The target is a KaiC-like domain-containing protein from Methanomicrobiaceae.

Target sequence: MASIDEILAGGDAGLVVLAETSAEVFQDCTPDLVRKLTEKEYNVVIITINNPSTILKKSYIKSGIDVEKVFFIDSITKYALGGLPEDKDESMYFINQPGSLTDIGIELNKSFARLGGQKVCVIIDSINTMLIYTPSQTLIKFIHFLSNKLRLLHYLGVYICINGSIDPLLTNQLKSLSDEFIKL

Starting minibinder sequence: GGEEGEEEEEEEEMKYLRRKYYEAFNEYNKVNDKLMKTSSKEDAKEYLRQKEQILIDWLKVVQ

Modelled complex:
């Protein structure tokens, strides 16, 4: 089984990784991942449903992460607050509601256009939280479409899921769409 | 005042972008379904080309 360190050491582009974490570390698994990516010169575009982007960014700053390379597609904050947070900044792109895969796809394309020619990693935080708002078959089609776009662009994708929390059939579909499966 | 005009313009651009996304996403999935069902090597090559072109065209919409 490959690790994220081995994937990054290989210098591979155009890979899609399904990254499994446990419920115990789920809330804290992204800072180490994001730090490793930014240290390898990746721009990180993180689609967050579970955590508001303002909370994640504060955590990343506290962890010493190079946040100038980190951008957020935040699908939960506007839904939860009914408006934009006062501590937003230019790295944060807010989607009206978490089930709007169309709008997430649009913001991703805008990010890809802006970051063209650079190393990019897209993180989904998380598959589990997307399933709260999106039917599984719709999500699978979205992941398939996204994954092949990342491969075409030679970008890295890391999709986070919680061990044992997803129907085994759906897990197998996600694994079949992925190039690597790792544990965080 | 002027902010209302800017909001209407952004809303119209988002309607356009949503339509373009929906068209690309649905066409991609249709072609992929055909690829998964075909036994013809020549048709499979054409469907693969079409999938790639759909992705390229969608990326260009925001550039």
């Amino acid at each position: 089984m490959a690790s994220i360190d081995e994937i990054l050491a290989g210098g591979d582009a155009g890979l899609v990784v399904l990254a499994e974490t446990s419920a115990e570390v789920f809330q804290d698994c992204t800072p180490d991942l994001v730090r490793k990516l930014t240290e390898k010169e990746y721009n990180v575009v993180i689609i967050t449903i579970n955590n508001p982007s303002t909370i994640l960014k504060k955590s990343y700053i506290k962890s010493g992460i190079d946040v100038e390379k980190v951008f957020f597609i935040d699908s939960i904050t506007k839904y939860a607050l009914g408006g934009l947070p006062e501590d937003k900044d230019e790295s944060m792109y807010f989607i009206n509601q978490p089930g709007s895969l169309t709008d997430i796809g649009i913001e991703l394309n805008k990010s890809f256009a802006r970051l063209g020619g650079q190393k990019v990693c897209v993180i989904i935080d998380s598959i589990n939280t997307m399933l709260i708002y999106t039917p599984s078959q719709t999500l699978i089609k979205f992941i398939h479409f996204l994954s092949n776009k990342l491969r075409l662009l030679h970008y890295l994708g890391v999709y986070i899921c919680i061990n044992g929390s997803i129907d085994p059939l759906l897990t197998n579909q996600l694994k079949s769409l992925s190039d690597e499966f790792i544990k965080l | 005042g002027g902010e209302e005009g800017e909001e209407e313009e952004e809303e119209e651009e988002m309607k356009y972008l949503r339509r373009k996304y929906y068209e690309a996403f649905n066409e991609y999935n249709k072609v992929n379904d055909k690829l998964m069902k075909t036994s013809s090597k020549e048709d499979a090559k054409e469907y693969l080309r079409q999938k790639e072109q759909i992705l390229i065209d969608w990326l260009k919409v925001v550039q």

Nothing here is measured experimentally: all structures and effects on binding are computational predictions.

## Mutant 1: R18K

For this binder, R18K is predicted to hinder binding severely. In the starting design, which is the current lead, Arg18 on the binder's first helix lies against the target's Thr102 and Ile106 and forms a salt bridge with its Asp103. With lysine there, no reliable bound arrangement emerges.

Both side chains are positive, so charge alone appears insufficient. Arginine reaches farther and ends in a flat guanidinium group that can offer a carboxylate paired hydrogen bonds, a geometry lysine cannot copy. The lead keeps Arg18.

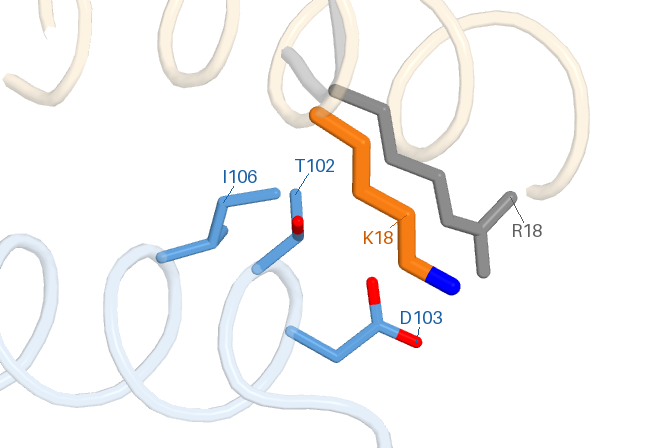
R18K laid onto the earlier design's pose, with the old side chain in gray, the new one in orange, and the target's Thr102, Asp103 and Ile106 in blue. The close-ups each come from a single predicted structure, whose polar contacts are dashed; only those that persist from model to model count as bonds in the text.

## Mutant 2: L59W

Introducing L59W into the binder sharply lowers its predicted affinity for the target. Leu59, on the binder's second helix, rests against the target's Phe112 and Leu153, whereas the tryptophan mutant cannot be placed on the target with confidence. A hydrophobic neighborhood might seem to invite a larger hydrophobic residue, but the rigid double ring probably needs more room than this site offers. The change is dropped.

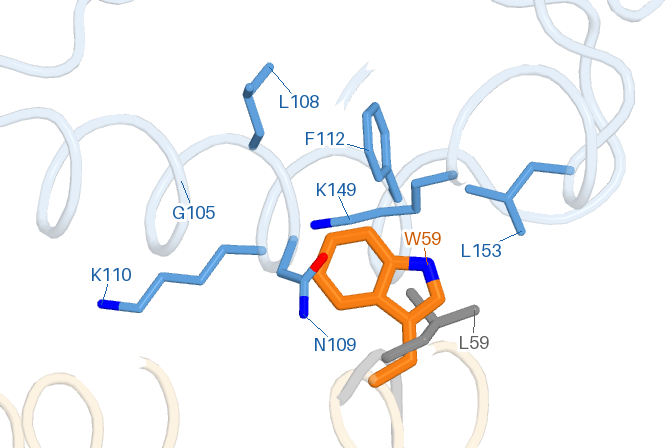
L59W superimposed on the earlier design's pose, near target residues including Asn109, Phe112, Lys149 and Leu153.

## Mutant 3: N29D

N29D weakens the computed affinity for the target. Asn29, on the binder's first helix, leans on the target's Lys141, and with aspartate the binding mode becomes uncertain.

An acid beside a lysine looks attractive on paper, and the contacts do not explain the loss. One possibility is that the carboxylate pays to shed water without reaching a good salt-bridge geometry. Asn29 stays.

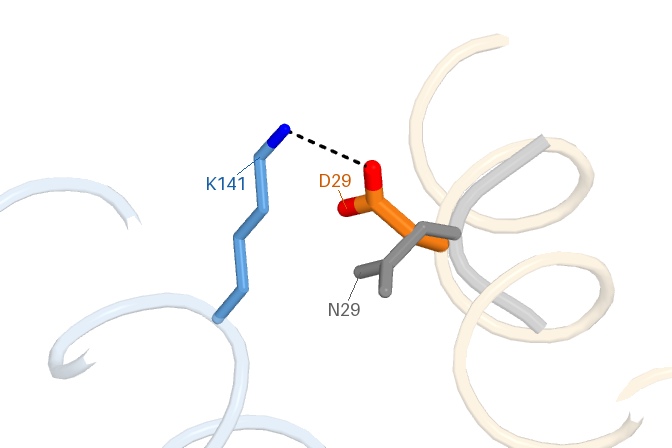
N29D on the binder, shown with the target's Lys141.

## Mutant 4: F25W, N32D and L55H

Relative to the current lead, F25W, N32D and L55H together give a roughly equivalent predicted binder. The pose, however, is different. In the lead, the binder's Phe25 meets the target's Lys141, Phe142 and Phe145, its Asn32 grazes His144, and its Leu55 lies against Phe145, Asn148, Lys149 and Leu152.

In the mutant, Trp25 sits on the target's Glu24 and Val25, and Asp32 just brushes Ser165. The binder's His55 nestles among the target's Phe26, Asn50, Ile76, Ile132 and Tyr133, hydrogen bonding to Tyr133 and the backbone of Asn50. Because the binder has moved to another surface, the tie does not show that the original site tolerates these changes. None is kept.

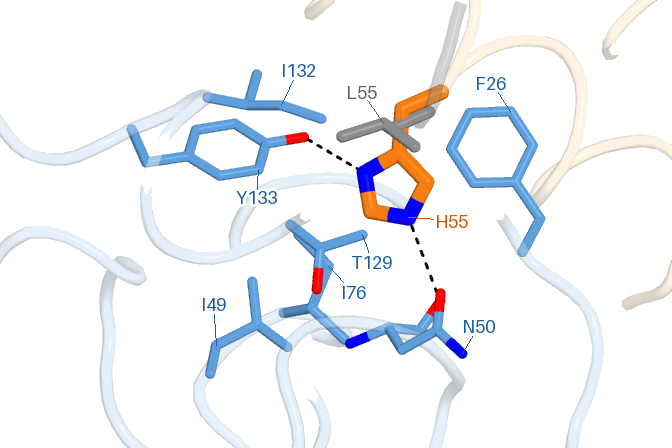
L55H with the old binder laid onto the new pose, among target residues including Phe26, Asn50, Ile76, Ile132 and Tyr133.

## Mutant 5: Y21L

In the model, Y21L greatly lowers affinity for the target. The binder's Tyr21 extends from the first helix to touch the target's Thr102, Gly105 and Phe145, while the leucine mutant finds no dependable pose. Glycine has no side chain, so it leaves a shallow hollow on a helix that a flat ring can cover. Shorter, branched leucine probably fills that space poorly. The lead is unchanged.

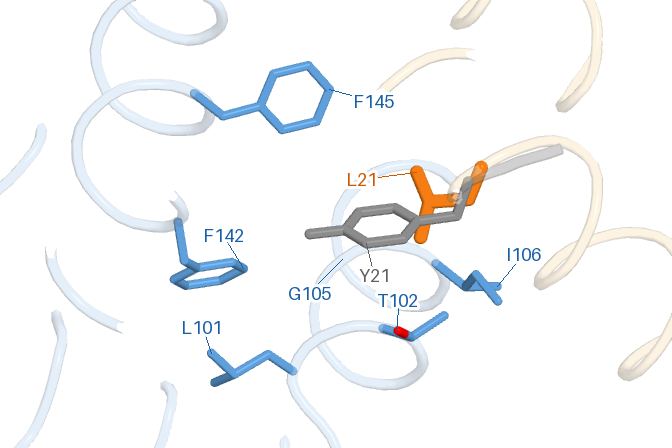
Y21L laid onto the earlier design's pose, near target residues including Thr102, Gly105, Phe142 and Phe145.

## Mutant 6: R18Q

For this binder, R18Q is expected to hinder binding. The contacts of the binder's Arg18 with the target's Thr102, Asp103 and Ile106 give way to an ill-defined complex. Glutamine can donate hydrogen bonds, but it is shorter and cannot form a salt bridge. The loss is smaller than with lysine, which again suggests that arginine supplies more than a positive charge. Arg18 remains.

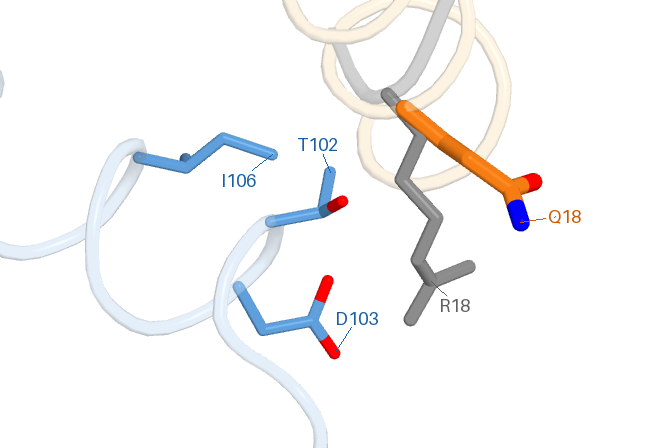
R18Q superimposed on the earlier design's pose beside the target's Thr102, Asp103 and Ile106.

## Mutant 7: L17F, R18Y and N32S

Introducing L17F, R18Y and N32S into the binder lowers its modelled affinity by a wide margin. In the lead, the binder's Leu17 and Arg18 both lean on the target's Ile106, Arg18 also engages Thr102 and Asp103, and Asn32 only skims His144. The mutant has no trustworthy pose from which to read new contacts.

Losing the arginine is a plausible cause, given the earlier results, but the effects of the three changes cannot be separated. All are discarded.

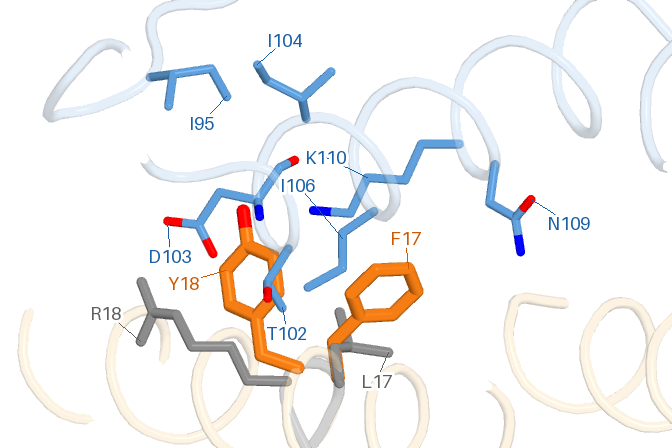
R18Y and L17F laid onto the earlier design's pose, near target residues including Thr102, Asp103 and Ile106.

## Mutant 8: L59H

L59H strongly improves the predicted affinity for the target. Where the binder's Leu59 touches the target's Phe112 and Leu153, His59 keeps Leu153 and exchanges Phe112 for Lys149. Other binder residues gain contacts too: Tyr28 now meets the target's His144, and Trp58 reaches Lys149.

Histidine is flat like tryptophan but much smaller, and more polar than leucine. It may suit a boundary between hydrophobic and charged surface, letting both binder helices settle more closely. This mutant becomes the current lead.

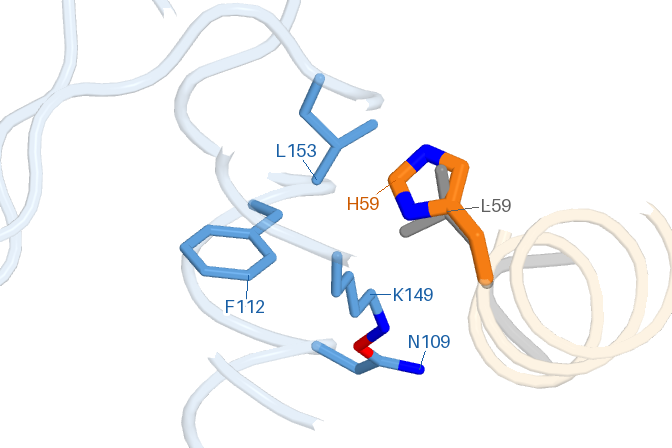
L59H with the target's Asn109, Phe112, Lys149 and Leu153.

## Mutant 9: A24V

Relative to the current lead, A24V makes a poorer binder in the prediction. Ala24, on the binder's first helix, only just reaches the target's Phe145, whereas Val24 packs against it.

More contact is therefore not automatically better, and the contacts alone do not account for this result. Valine branches close to the backbone and favors helices less than alanine does, so it may strain the helix or crowd the neighbors around Phe145. Ala24 is retained.

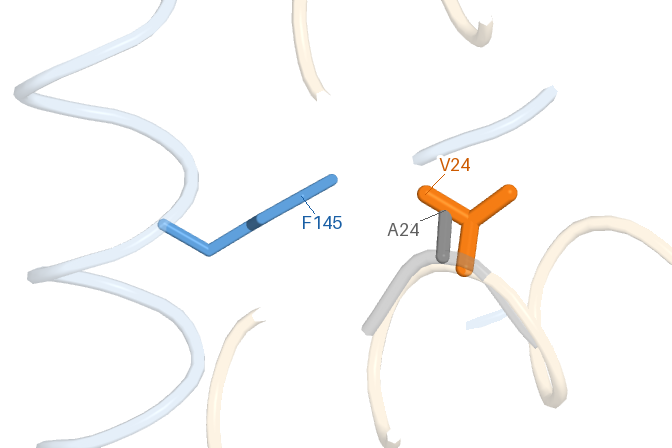
A24V next to the target's Phe145.

## Mutant 10: R18L

According to the model, R18L lowers affinity for the target drastically. Leucine might imitate the nonpolar stem of the binder's Arg18 against the target's Thr102 and Ile106, but it offers nothing to Asp103, and no convincing complex forms. Neither charge, polarity nor hydrophobicity has been enough by itself, so the site seems to need arginine's combination of reach, packing and salt bridging. The change is rejected.

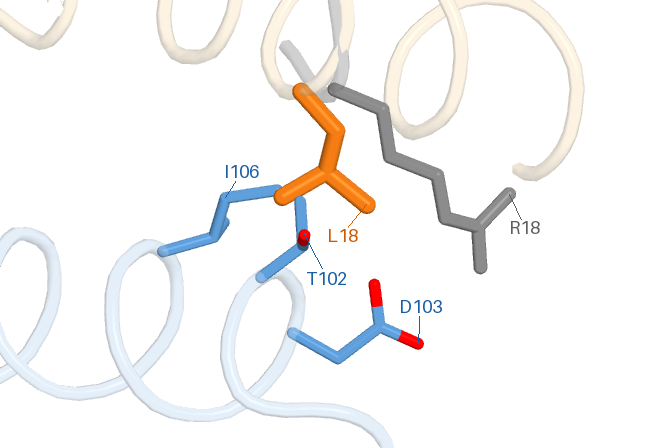
R18L laid onto the earlier design's pose with the target's Thr102, Asp103 and Ile106.

## Mutant 11: Y21F

For this binder, Y21F is predicted to help binding. In the current lead, the binder's Tyr21 touches the target's Thr102 and Phe145. Phe21 keeps both and adds Leu101, Gly105 and Phe142.

Only a hydroxyl is removed, which likely lets the ring sit deeper in a largely nonpolar pocket without burying a polar group. Together with the leucine result, this points to a preference for a plain aromatic ring. The mutant takes over as the current lead.

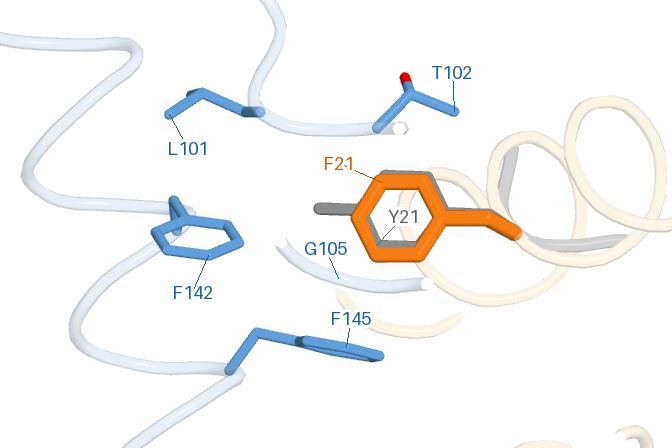
Y21F among the target's Leu101, Thr102, Gly105, Phe142 and Phe145.

## Mutant 12: F21G, A24L and L55Q

Introducing F21G, A24L and L55Q into the binder cuts its computed affinity steeply. The mutant has no well-defined position on the target. Glycine removes the binder's Phe21 ring from its pocket and makes the helix more flexible. Leucine adds bulk where the binder's Ala24 skims the target's Phe145, and glutamine puts a polar group where its Leu55 lies on Phe145, Asn148 and Lys149.

Each change could disturb the packing around the target's Phe145, so none can be singled out. The lead stands.

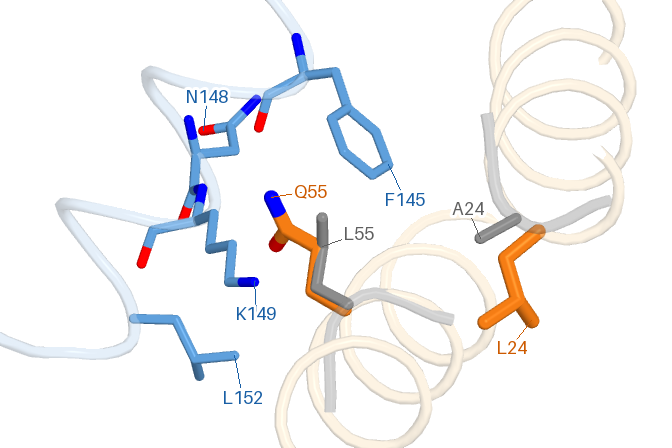
L55Q and A24L superimposed on the earlier design's pose, with the target's Phe145, Asn148, Lys149 and Leu152.

## Mutant 13: E13R, K51M and V62T

Together, E13R, K51M and V62T improve the predicted affinity for the target. Binder position 13 makes no lasting contact as either glutamate or arginine. The binder's Lys51 brushes the target's His144 and Asn148, and Met51 brushes only His144.

Near the end of the binder's second helix, Val62 rests on the target's Asn109 and Lys110. Thr62 gives up Lys110 but stays against Asn109 and hydrogen bonds to both its side chain and its backbone. Elsewhere, the binder's Tyr28 gains a hydrogen bond to the target's His144, while its Asn32 loses contact with that residue.

Threonine keeps valine's shape while adding a hydroxyl, an appealing explanation, but no mutant tests it alone. All three changes pass into the current lead.

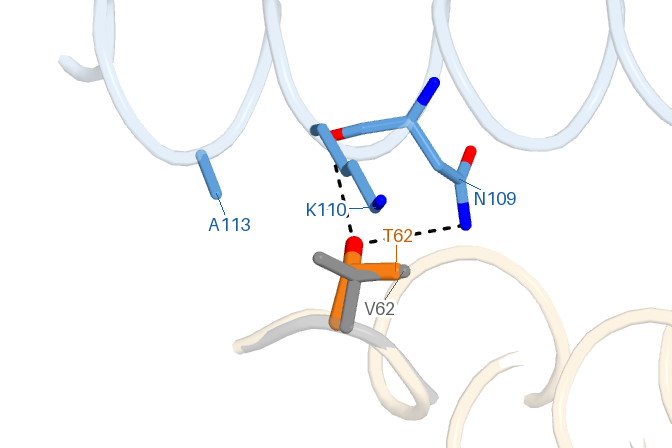
V62T beside the target's Asn109, Lys110 and Ala113.

## Mutant 14: E42A

Relative to the current lead, E42A gives an essentially equivalent binder in the model. Position 42, on the binder's second helix, has no persistent contact with the target before or after the change. Removing a charge away from the interface apparently matters little, and the lead keeps Glu42.

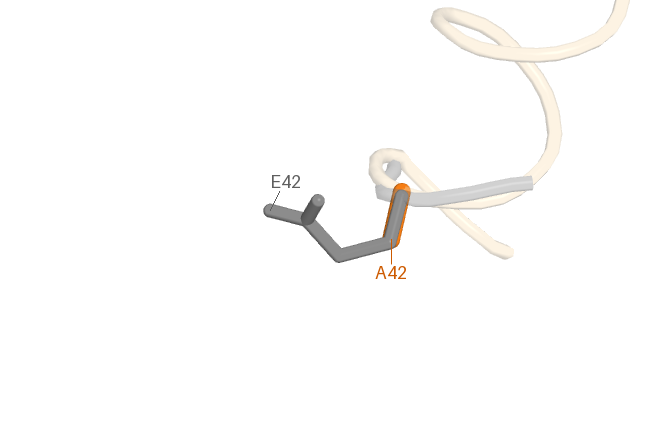
E42A on the binder, with no target residue close enough to be drawn.

## Mutant 15: D33E

By the model's estimate, D33E leaves affinity for the target about the same. The binder's Asp33 makes no regular contact, while the longer Glu33 just reaches the target's Lys141. No salt bridge appears, and a glancing touch between flexible, water-exposed side chains is probably worth little. The change is not adopted.

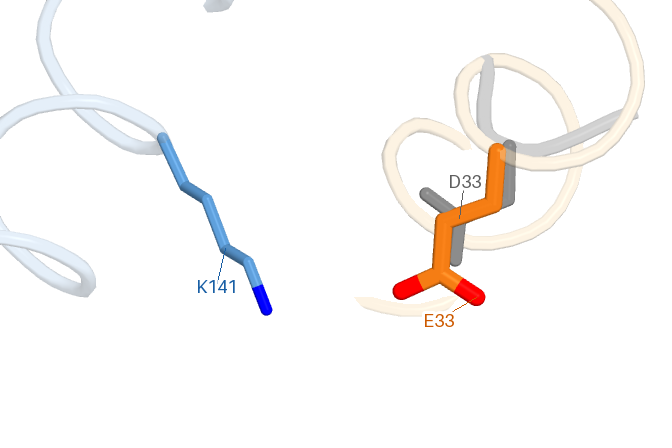
D33E shown with the target's Lys141.

## Mutant 16: D43N

For this binder, D43N is predicted to be about neutral for binding. Neither aspartate nor asparagine at this position on the binder's second helix holds a contact with the target. Trading an acid for its amide thus has no interface interaction to alter, and Asp43 stays.

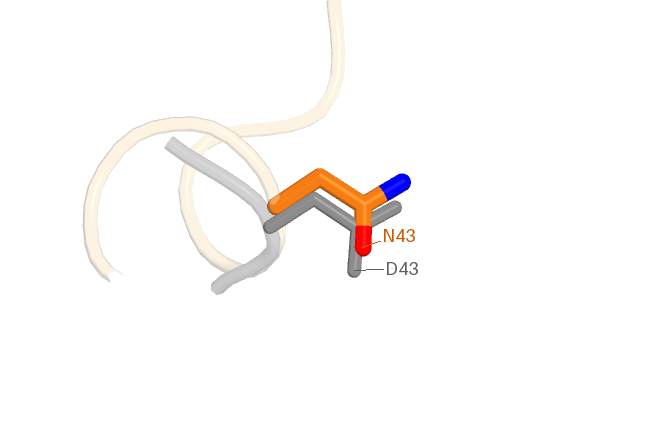
D43N on the binder, with no target residue near enough to appear.

## Mutant 17: E52K

Introducing E52K into the binder keeps its expected affinity roughly where it is. Glu52, on the binder's second helix, lies against the target's Leu152, and Lys52 does the same. Since reversing the charge makes so little difference, the contact probably uses the nonpolar stem that both residues share. The lead retains Glu52.

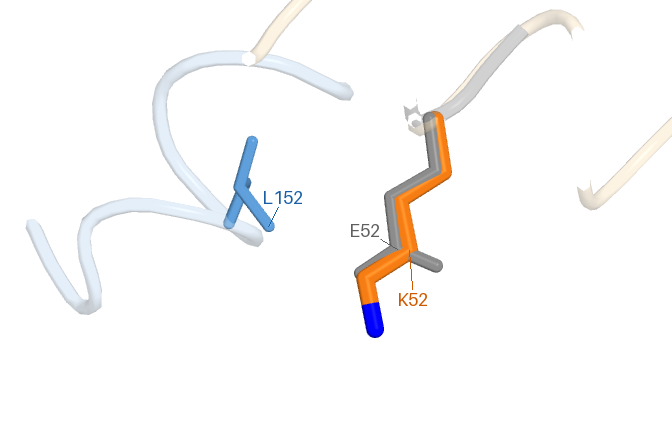
E52K beside the target's Leu152.

## Mutant 18: E8G

E8G leaves the computed affinity for the target essentially as it is. Position 8 lies early in the binder's first helix and makes no sustained target contact with either residue. Glycine may loosen the helix locally, but apparently too far from the interface to matter. The change is not carried forward.

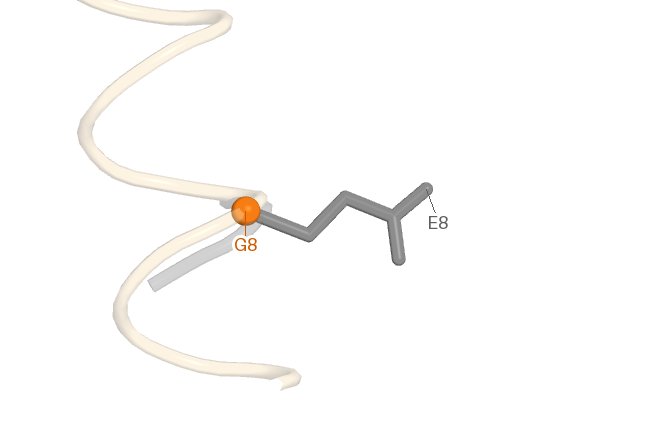
E8G on the binder, with no target residue within drawing range.

## The final design

The best design overall is mutant 13, which carries E13R, Y21F, K51M, L59H and V62T. It is predicted to bind far better than the starting design, with a confidently modelled interface.

Final sequence: GGEEGEEEEEEERMKYLRRKFYEAFNEYNKVNDKLMKTSSKEDAKEYLRQMEQILIDWHKVTQ

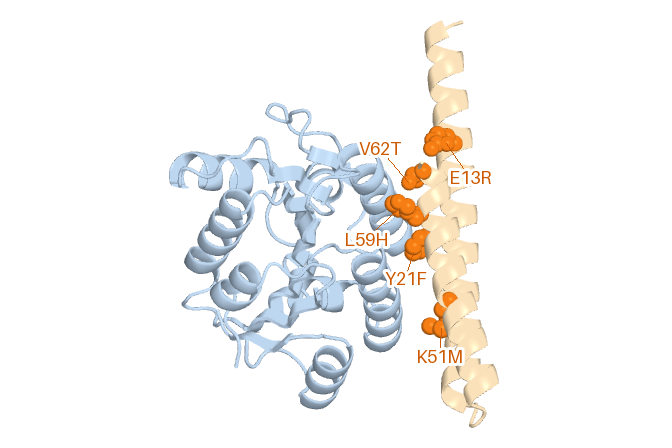
The whole final complex, with the target in pale blue, the binder in pale orange and the side chains that differ from the start as orange spheres.

## What this target wants from a binder

The predictions favor two binder helices laid across the target's helical surface, from Leu101 to Ala113 and from Lys141 to Leu153. At the center, the target's Phe145 is surrounded by the binder's Phe21, Phe25, Tyr28, Leu55 and Trp58. Position 21 does best with phenylalanine, ahead of tyrosine and well ahead of leucine, and position 24 does better with alanine than valine. The other residues of this cluster are never varied alone, so their importance is inferred from their contacts.

Around that core, the predictions favor specific polar partners. The binder needs arginine at 18 for the target's Asp103, while its Met14 and Leu17 cover Ile106. Histidine is the preferred residue at 59, beside the target's Lys149 and Leu153, and asparagine is preferred to aspartate at 29. The binder's Tyr28 hydrogen bonds to the target's His144 and Asn148, and its Trp58 and Thr62 to Asn109, although threonine's benefit is seen only in combination.

The predictions argue against replacing the binder's Arg18, giving up the ring at 21, enlarging Ala24 or placing tryptophan at 59. The changes tried at binder positions 8, 33, 42, 43 and 52 make little computed difference, so effort looks better spent on side-chain shape and hydrogen-bond geometry within the interface.